# Mutations in a nanobody designed against Cas2

The target is the CRISPR-associated endoribonuclease Cas2 from an unclassified Cenarchaeum.

Target sequence: MRNRYIVCYDVADPKRLHKTYKKMNGYGDPVQYSVFQCELSDMELLYMQDDLNGILNLQEDRVLIVNTGPSGNDISKHISTIGAPLKSRGDSAIII

Starting nanobody (VHH), numbered sequentially along the chain: EVQLVESGGGLVQAGGSLRLSCVASGIPVSLRILAWYRQPPGNERDWVATISLSNIKYADSVKGRFTVSRDNAKNTLYLQMNSLEPEDTATYYCWDQRLNIWGQGTLVTVSS

In silico complex, binder last:
Amino acid sequence: MRNRYIVCYDVADPKRLHKTYKKMNGYGDPVQYSVFQCELSDMELLYMQDDLNGILNLQEDRVLIVNTGPSGNDISKHISTIGAPLKSRGDSAIII
Amino acid sequence: EVQLVESGGGLVQAGGSLRLSCVASGIPVSLRILAWYRQPPGNERDWVATISLSNIKYADSVKGRFTVSRDNAKNTLYLQMNSLEPEDTATYYCWDQRLNIWGQGTLVTVSS
Repeated sequence: MRNRYIVCYDVADPKRLHKTYKKMNGYGDPVQYSVFQCELSDMELLYMQDDLNGILNLQEDRVLIVNTGPSGNDISKHISTIGAPLKSRGDSAIII
Repeated sequence: EVQLVESGGGLVQAGGSLRLSCVASGIPVSLRILAWYRQPPGNERDWVATISLSNIKYADSVKGRFTVSRDNAKNTLYLQMNSLEPEDTATYYCWDQRLNIWGQGTLVTVSS
């Protein structure tokens, strides 16, 4: 079973920020600066979290992970945007 | 239902040692990212240490003095605290990152 997650990070150090960005491209797609959409199994989520714990300074950095439910769910009614429209991909909500 | 129960707190002299336990039920500790936090009297909870699949991380104030570990057979997370200082006085909490759940805490008091 795979869920869709929105992953937002706030990383203080430029080197850690770069590593975080590269790591996150292995798990999902960028939505906007420091925000990713990921479709992950429970094990993939655990691996992503483990990787992030290895990269981050846990006293200075933060990551918000929002579980939006099963990957097949339409969550568009819970999403509002201002400015450039979000990009849509098949049956998945893509926040860009 | 997932539950985390801390124990092992108490009164200890500065320079002493304590080992805290966090017994988990409803999850295997080996498949979790778990942390210790502490709340000094009158203050907010502070991060102490995190153990994940591949990583163990410590707050700067406890590095070299505290060690986190897990015992999969007992489904228990430990915090070994050595060279305790009065500034380590706090209620210590176990936290599960995935479910954002906390134990009820165990009080550690370090006297001069």

All structures and binding outcomes described here were predicted computationally rather than measured.

## S52N

The first mutant replaced the nanobody's Ser52, a CDR2 residue hydrogen-bonded to the target's Asp50, with asparagine. The mutation was predicted to impair binding. No reliable binding geometry emerged, perhaps because asparagine, although also a hydrogen-bond donor, needs more room than serine. The starting sequence remained the working design.

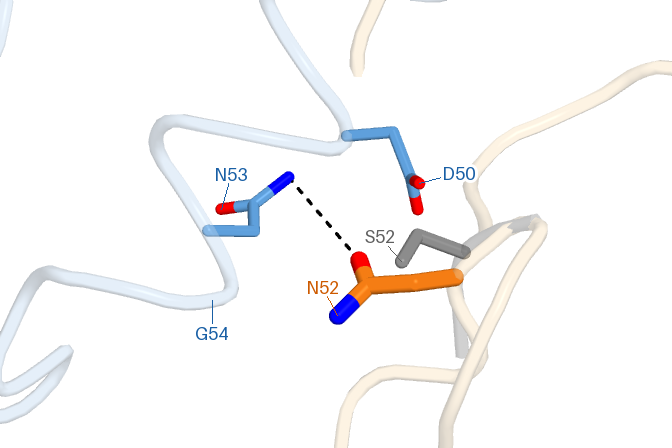
S52N is shown near the target's Asp50, Asn53 and Gly54, with the old side chain in gray, the new one in orange and target residues in blue. The close-ups each come from a single predicted structure, whose polar contacts are dashed; the discussion ignores those that don't recur across predictions.

## R98Y

In CDR3, Arg98 lay against the target's Asp42 and formed a salt bridge with it. With tyrosine there, predicted binding was essentially unchanged. Tyr98 hydrogen-bonded to Asp42 and packed against both it and neighboring Leu45, while CDR2 gave up some contacts. Gains and losses may have balanced, and arginine was retained.

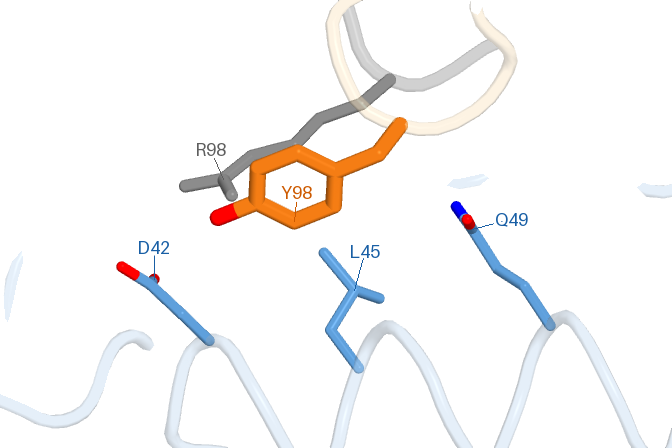
R98Y is shown with the target's Asp42, Leu45 and Gln49.

## S52K

Lysine was substituted for the nanobody's Ser52, the hydrogen-bond partner of target Asp50. This was predicted to diminish binding sharply, and the mutant was discarded. The complex could not be modelled with confidence. A positive charge might suit an aspartate, but the long side chain probably did not fit.

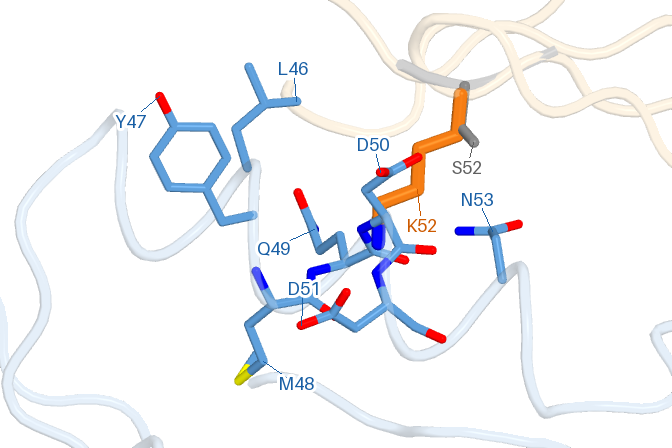
S52K, overlaid on the earlier design's pose, is shown amid target residues including Gln49, Asp50 and Asn53.

## S52I

Isoleucine took the place of the same serine, removing the hydroxyl that bonded to target Asp50. A severe impairment of binding was predicted, so serine stayed. The mutant had no dependable placement on the target, plausibly because a branched hydrocarbon would crowd the carboxylate without bonding to it.

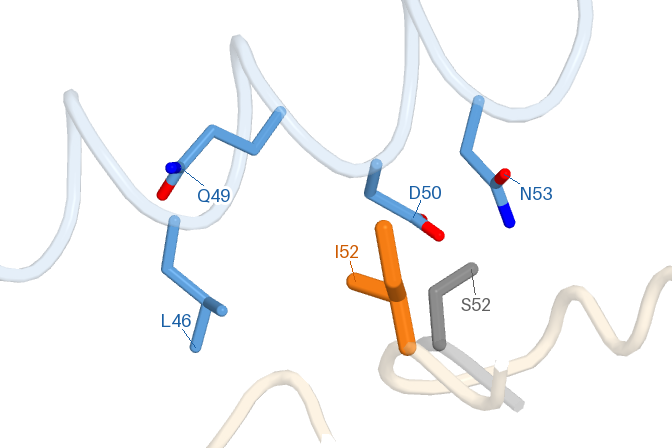
S52I is shown with the target's Leu46, Gln49, Asp50 and Asn53.

## L53N

The nanobody's Leu53, in CDR2, rested against the target's Leu46, Tyr47 and Asp50, and its backbone hydrogen-bonded to Asp50. Mutation to asparagine was predicted to diminish binding greatly and was rejected. The binding mode became uncertain; a polar amide was presumably a poor cover for the hydrophobic surface of Leu46 and Tyr47.

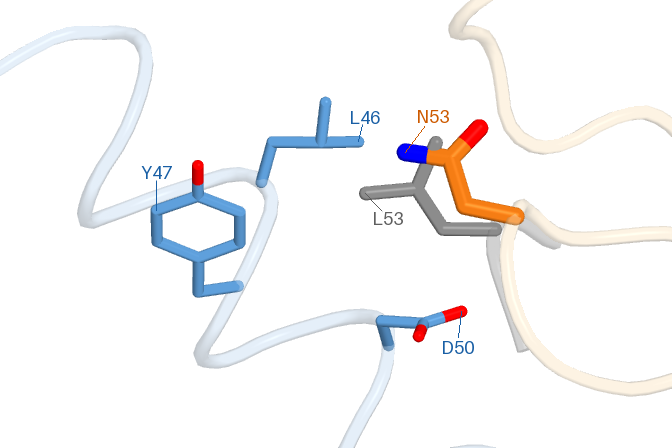
L53N is shown with the target's Leu46, Tyr47 and Asp50.

## S52G

Glycine removed the side chain with which the nanobody's Ser52 bonded to target Asp50. Predicted binding stayed about level. Gly52 only grazed Asp50, and while the nanobody's Ile33 gained contact with that aspartate, its Thr50 and Lys57 lost some contacts. Small size thus seemed to matter more here than the hydroxyl. The working design kept serine.

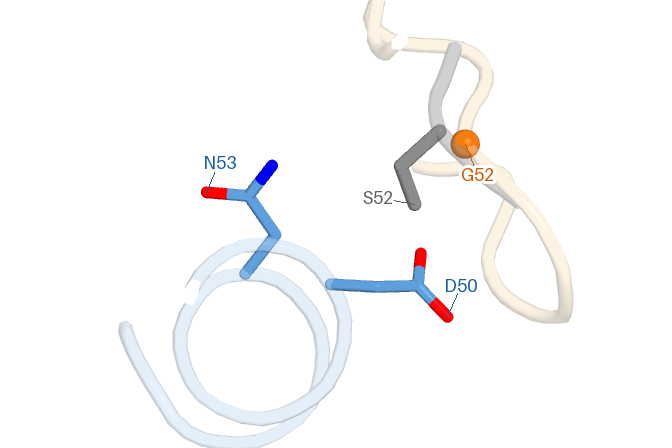
S52G is shown with the target's Asp50 and Asn53.

## S52E

This mutant exchanged the nanobody's Ser52, with its hydrogen bond to target Asp50, for glutamate. The mutation was predicted to impair binding severely and was dropped. No credible complex was obtained. Glutamate probably combined excess bulk with repulsion between neighboring negative charges.

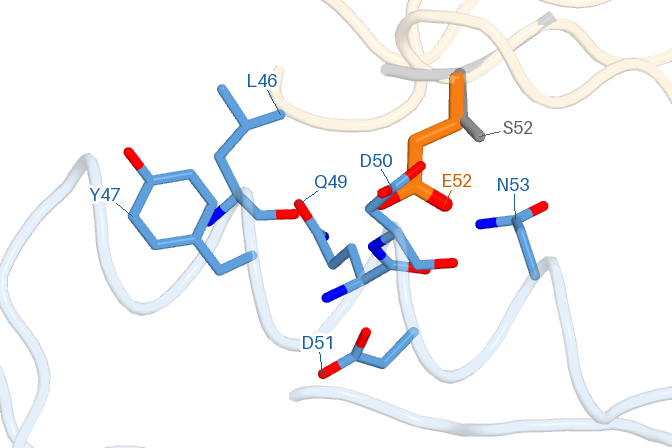
S52E, overlaid on the earlier design's pose, is shown amid target residues including Asp50, Asp51 and Asn53.

## Q97E

Gln97 in CDR3 made only glancing contact with the target's Gln49 and Asn53. Converting it to glutamate made little difference to predicted binding. Glu97 hydrogen-bonded to target Asn53, but the nanobody's Asn55 lost its bonds to target Asp50, possibly cancelling the gain. Glutamine was kept.

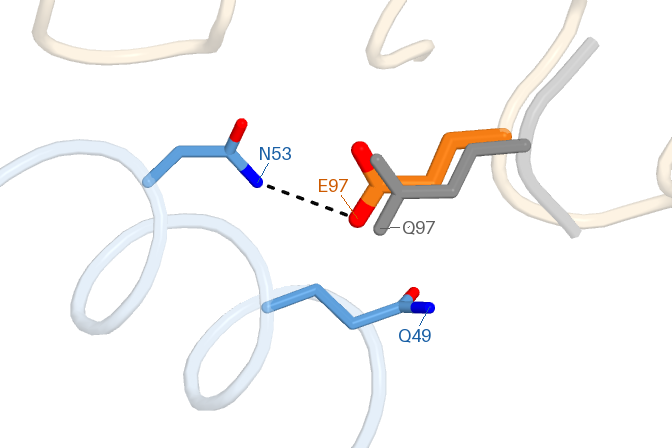
Q97E is shown with the target's Gln49 and Asn53.

## S54A

The nanobody's Ser54, in CDR2, hydrogen-bonded to target Asp50 through both backbone and side chain. Alanine in its place was predicted to diminish binding and was not adopted. The mutant could not be positioned reliably. Since alanine is essentially serine without the hydroxyl, that group appeared to help anchor the loop.

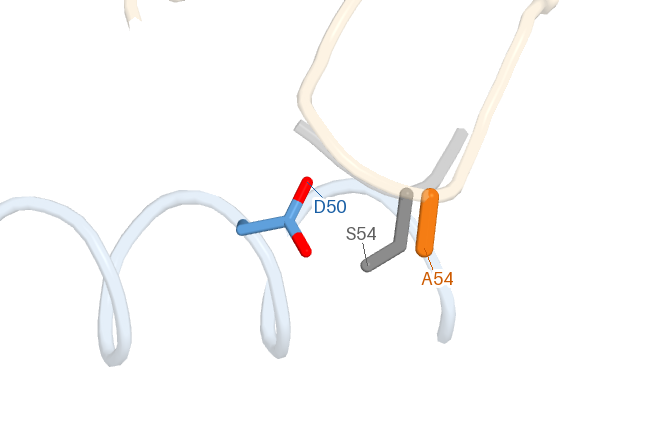
S54A is shown with the target's Asp50.

## R98H

Histidine replaced the nanobody's Arg98, the salt-bridge partner of target Asp42. This mutation was predicted to improve binding, and it entered the working design. His98 hydrogen-bonded to the target's Asp42 and Gln49 and packed against Asp42, Leu45 and Leu46. The compact ring seemed to fit this partly hydrophobic stretch of helix better than arginine or tyrosine. Elsewhere, the nanobody's Gln97 gained a bond to target Asn53, while its Asn55 lost its bonds to target Asp50.

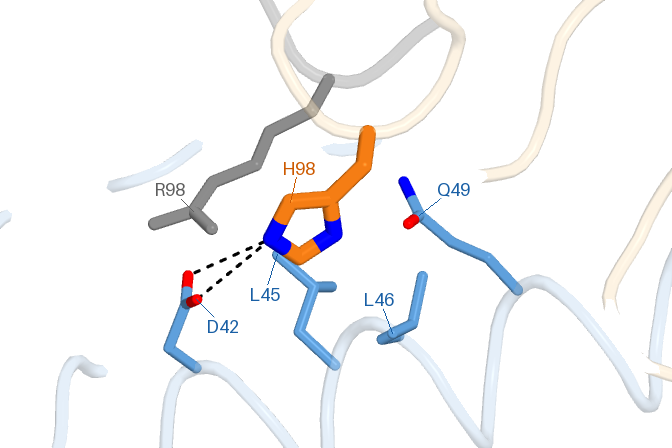
R98H is shown with the target's Asp42, Leu45, Leu46 and Gln49.

## S54L

In the design now carrying His98, leucine replaced Ser54, whose backbone and hydroxyl both bonded to target Asp50. Binding was predicted to be greatly diminished, and serine was retained. Leu54 scarcely reached Asp50, and both hydrogen bonds disappeared. As with alanine, the missing hydroxyl was a likely cause, perhaps compounded here by bulk.

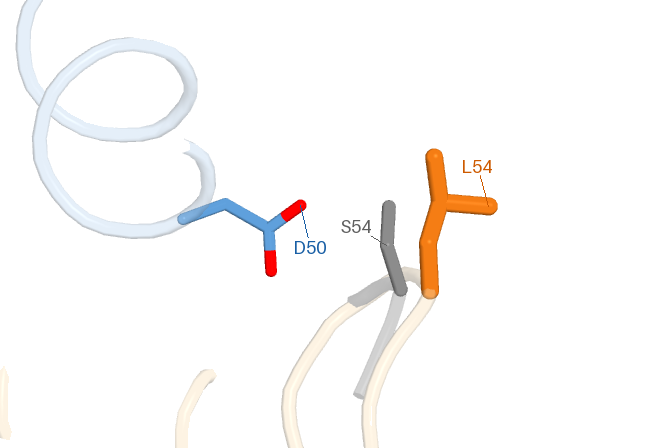
S54L is shown with the target's Asp50.

## I33N

Ile33 in CDR1, which packed against the target's Leu46, Gln49 and Asp50, was mutated to asparagine. The change was predicted to boost binding substantially and joined His98 in the working design.

Asn33 hydrogen-bonded to the backbone of target Leu46 and to Gln49 while staying against Asp50. Its amide apparently satisfied polar groups that isoleucine could only cover. The nanobody's Ser52 also gained packing against target Asn53, and its Asn55 recovered a bond to the Asp50 backbone, although His98 lost its bond to target Asp42.

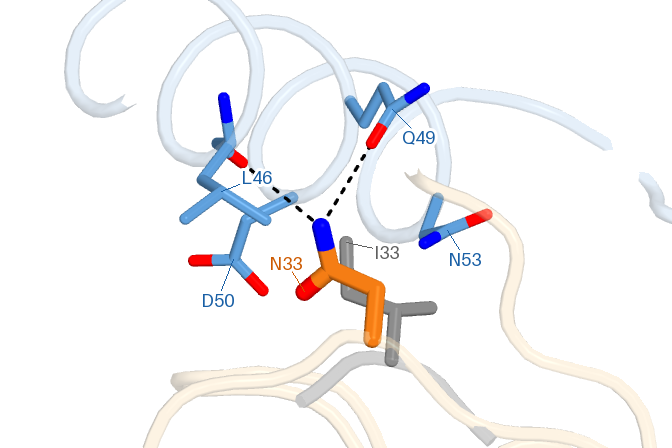
I33N is shown with the target's Leu46, Gln49, Asp50 and Asn53.

## L53W

Tryptophan was introduced at the nanobody's Leu53, which covered the target's Leu46, Tyr47 and Asp50. It was predicted to impair binding markedly, so leucine stayed. Trp53 preserved those contacts and even reached target Met43, but the nanobody's Asn33 lost its hydrogen bond to target Gln49. The large ring may have disturbed the neighboring fit at a cost that extra packing could not repay.

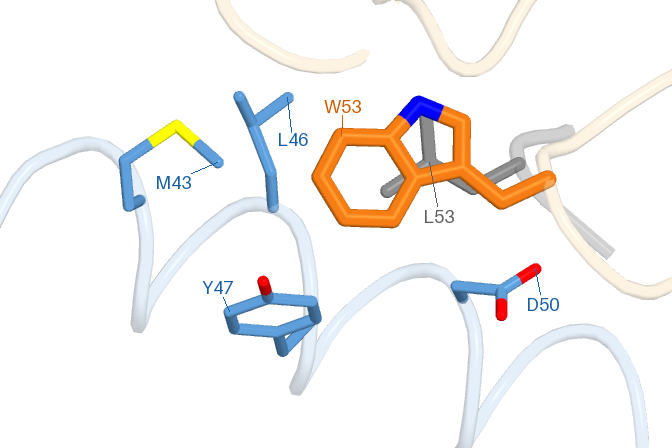
L53W is shown with the target's Met43, Leu46, Tyr47 and Asp50.

## H98R

The nanobody's His98, now packed against the target's Asp42, Leu45 and Leu46, was returned to arginine with Asn33 in place. The reversion was predicted to diminish binding strongly, and histidine was kept. Arg98 touched the same residues and restored the salt bridge to Asp42, yet the bond from Asn33 to target Gln49 disappeared. Histidine's advantage may therefore have included leaving room for that interaction.

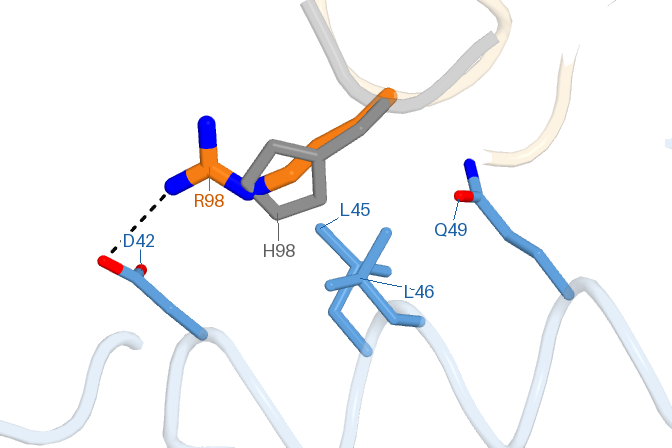
H98R is shown with the target's Asp42, Leu45, Leu46 and Gln49.

## R32G

Arg32 in CDR1 only brushed the target's Leu46. Replacing it with glycine was predicted to impair binding, and the mutation was set aside. Gly32 made no consistent target contact, while the nanobody's Asn33 and Ser52 lost packing against target Asp50 and Asn53, respectively. Arginine's own faint contact hardly explained the result; glycine may have loosened the loop that presents Asn33.

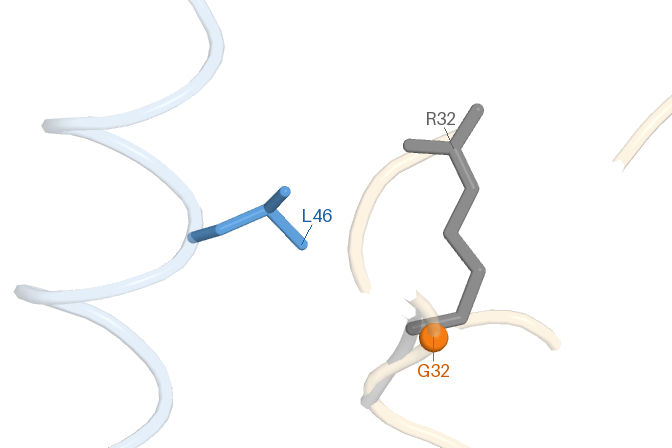
R32G is shown with the target's Leu46.

## S52N with Asn33 and His98

In the working design, Ser52 bonded to target Asp50 and packed against both Asp50 and Asn53. Asparagine in this setting was predicted to diminish binding steeply and was rejected. Asn52 bonded to target Asn53 instead of Asp50, and the nanobody's Asn33 and Gln97 both lost hydrogen bonds to target Gln49. Once more, a side chain larger than serine seemed to disrupt its surroundings.

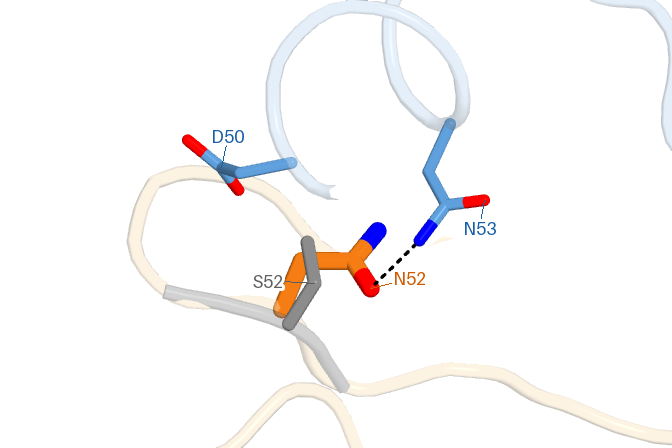
S52N is shown with the target's Asp50 and Asn53.

## L53S

Serine replaced the nanobody's Leu53, which lay across the target's Leu46, Tyr47 and Asp50. The mutant was predicted to have greatly impaired binding and was not carried forward. Ser53 made only marginal contact with Asp50, losing both the packing and the backbone hydrogen bond. It was probably too short and too polar for this patch.

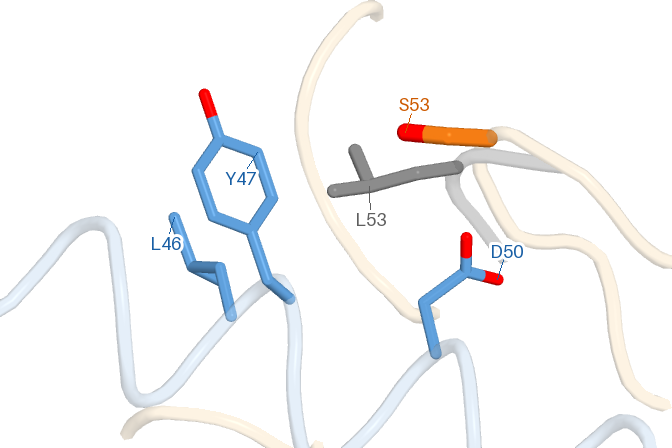
L53S is shown with the target's Leu46, Tyr47 and Asp50.

## L53N with Asn33 and His98

Asparagine was also tested in this background in place of Leu53, with its contacts to the target's Leu46, Tyr47 and Asp50. The mutation was predicted to impair binding heavily, and leucine remained. The new side chain left Leu46 and Tyr47 and hardly met Asp50. Because asparagine approaches leucine in size, the result suggested that hydrophobic character mattered as well as bulk.

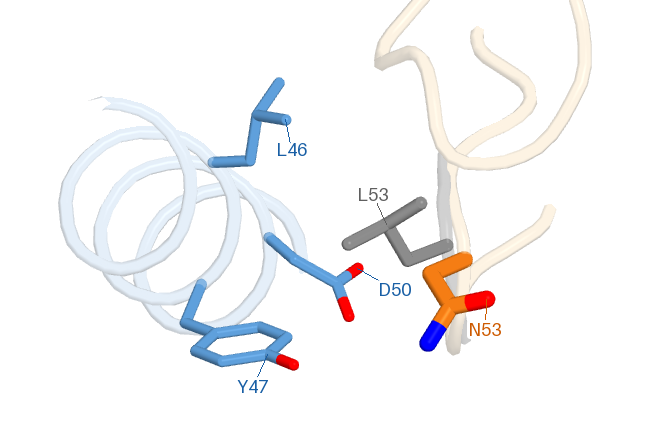
L53N is shown with the target's Leu46, Tyr47 and Asp50.

## The final design and the target's preferences

The best design overall carried I33N and R98H. Together they were predicted to improve binding greatly over the starting nanobody, with a confidently modelled interface.

Final sequence: EVQLVESGGGLVQAGGSLRLSCVASGIPVSLRNLAWYRQPPGNERDWVATISLSNIKYADSVKGRFTVSRDNAKNTLYLQMNSLEPEDTATYYCWDQHLNIWGQGTLVTVSS

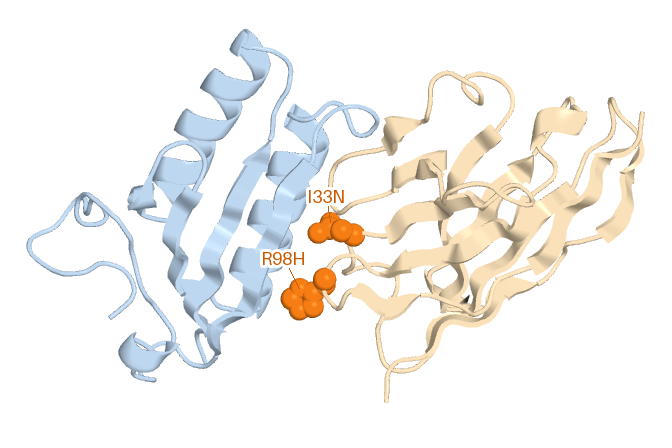
The whole final complex is shown with the target in pale blue, the nanobody in pale orange and the side chains that differ from the start as orange spheres.

The predictions favored a binder that surrounds the target's helical Asp50 with hydrogen bonds, here from Ser52, Ser54, Asn55 and the backbone of Leu53. Nanobody position 52 needed to be small, serine or glycine, and position 54 did best with its hydroxyl. At position 53, leucine suited the target's Leu46 and Tyr47 better than polar residues or tryptophan.

Along the same helix, the predictions favored asparagine at nanobody position 33, bonding to target Gln49 and the Leu46 backbone, and histidine at 98, against target Asp42, Leu45 and Leu46. The nanobody's Trp47, Thr50, Lys57 and Asp60 engaged the target's stretch from Asn53 to Gln59, although their importance was not tested.

The changes to avoid, according to the predictions, were bulk at nanobody position 52, nonpolar residues at 54, glycine at 32, and added packing or salt bridges that came at the expense of the bond between Asn33 and the target's Gln49.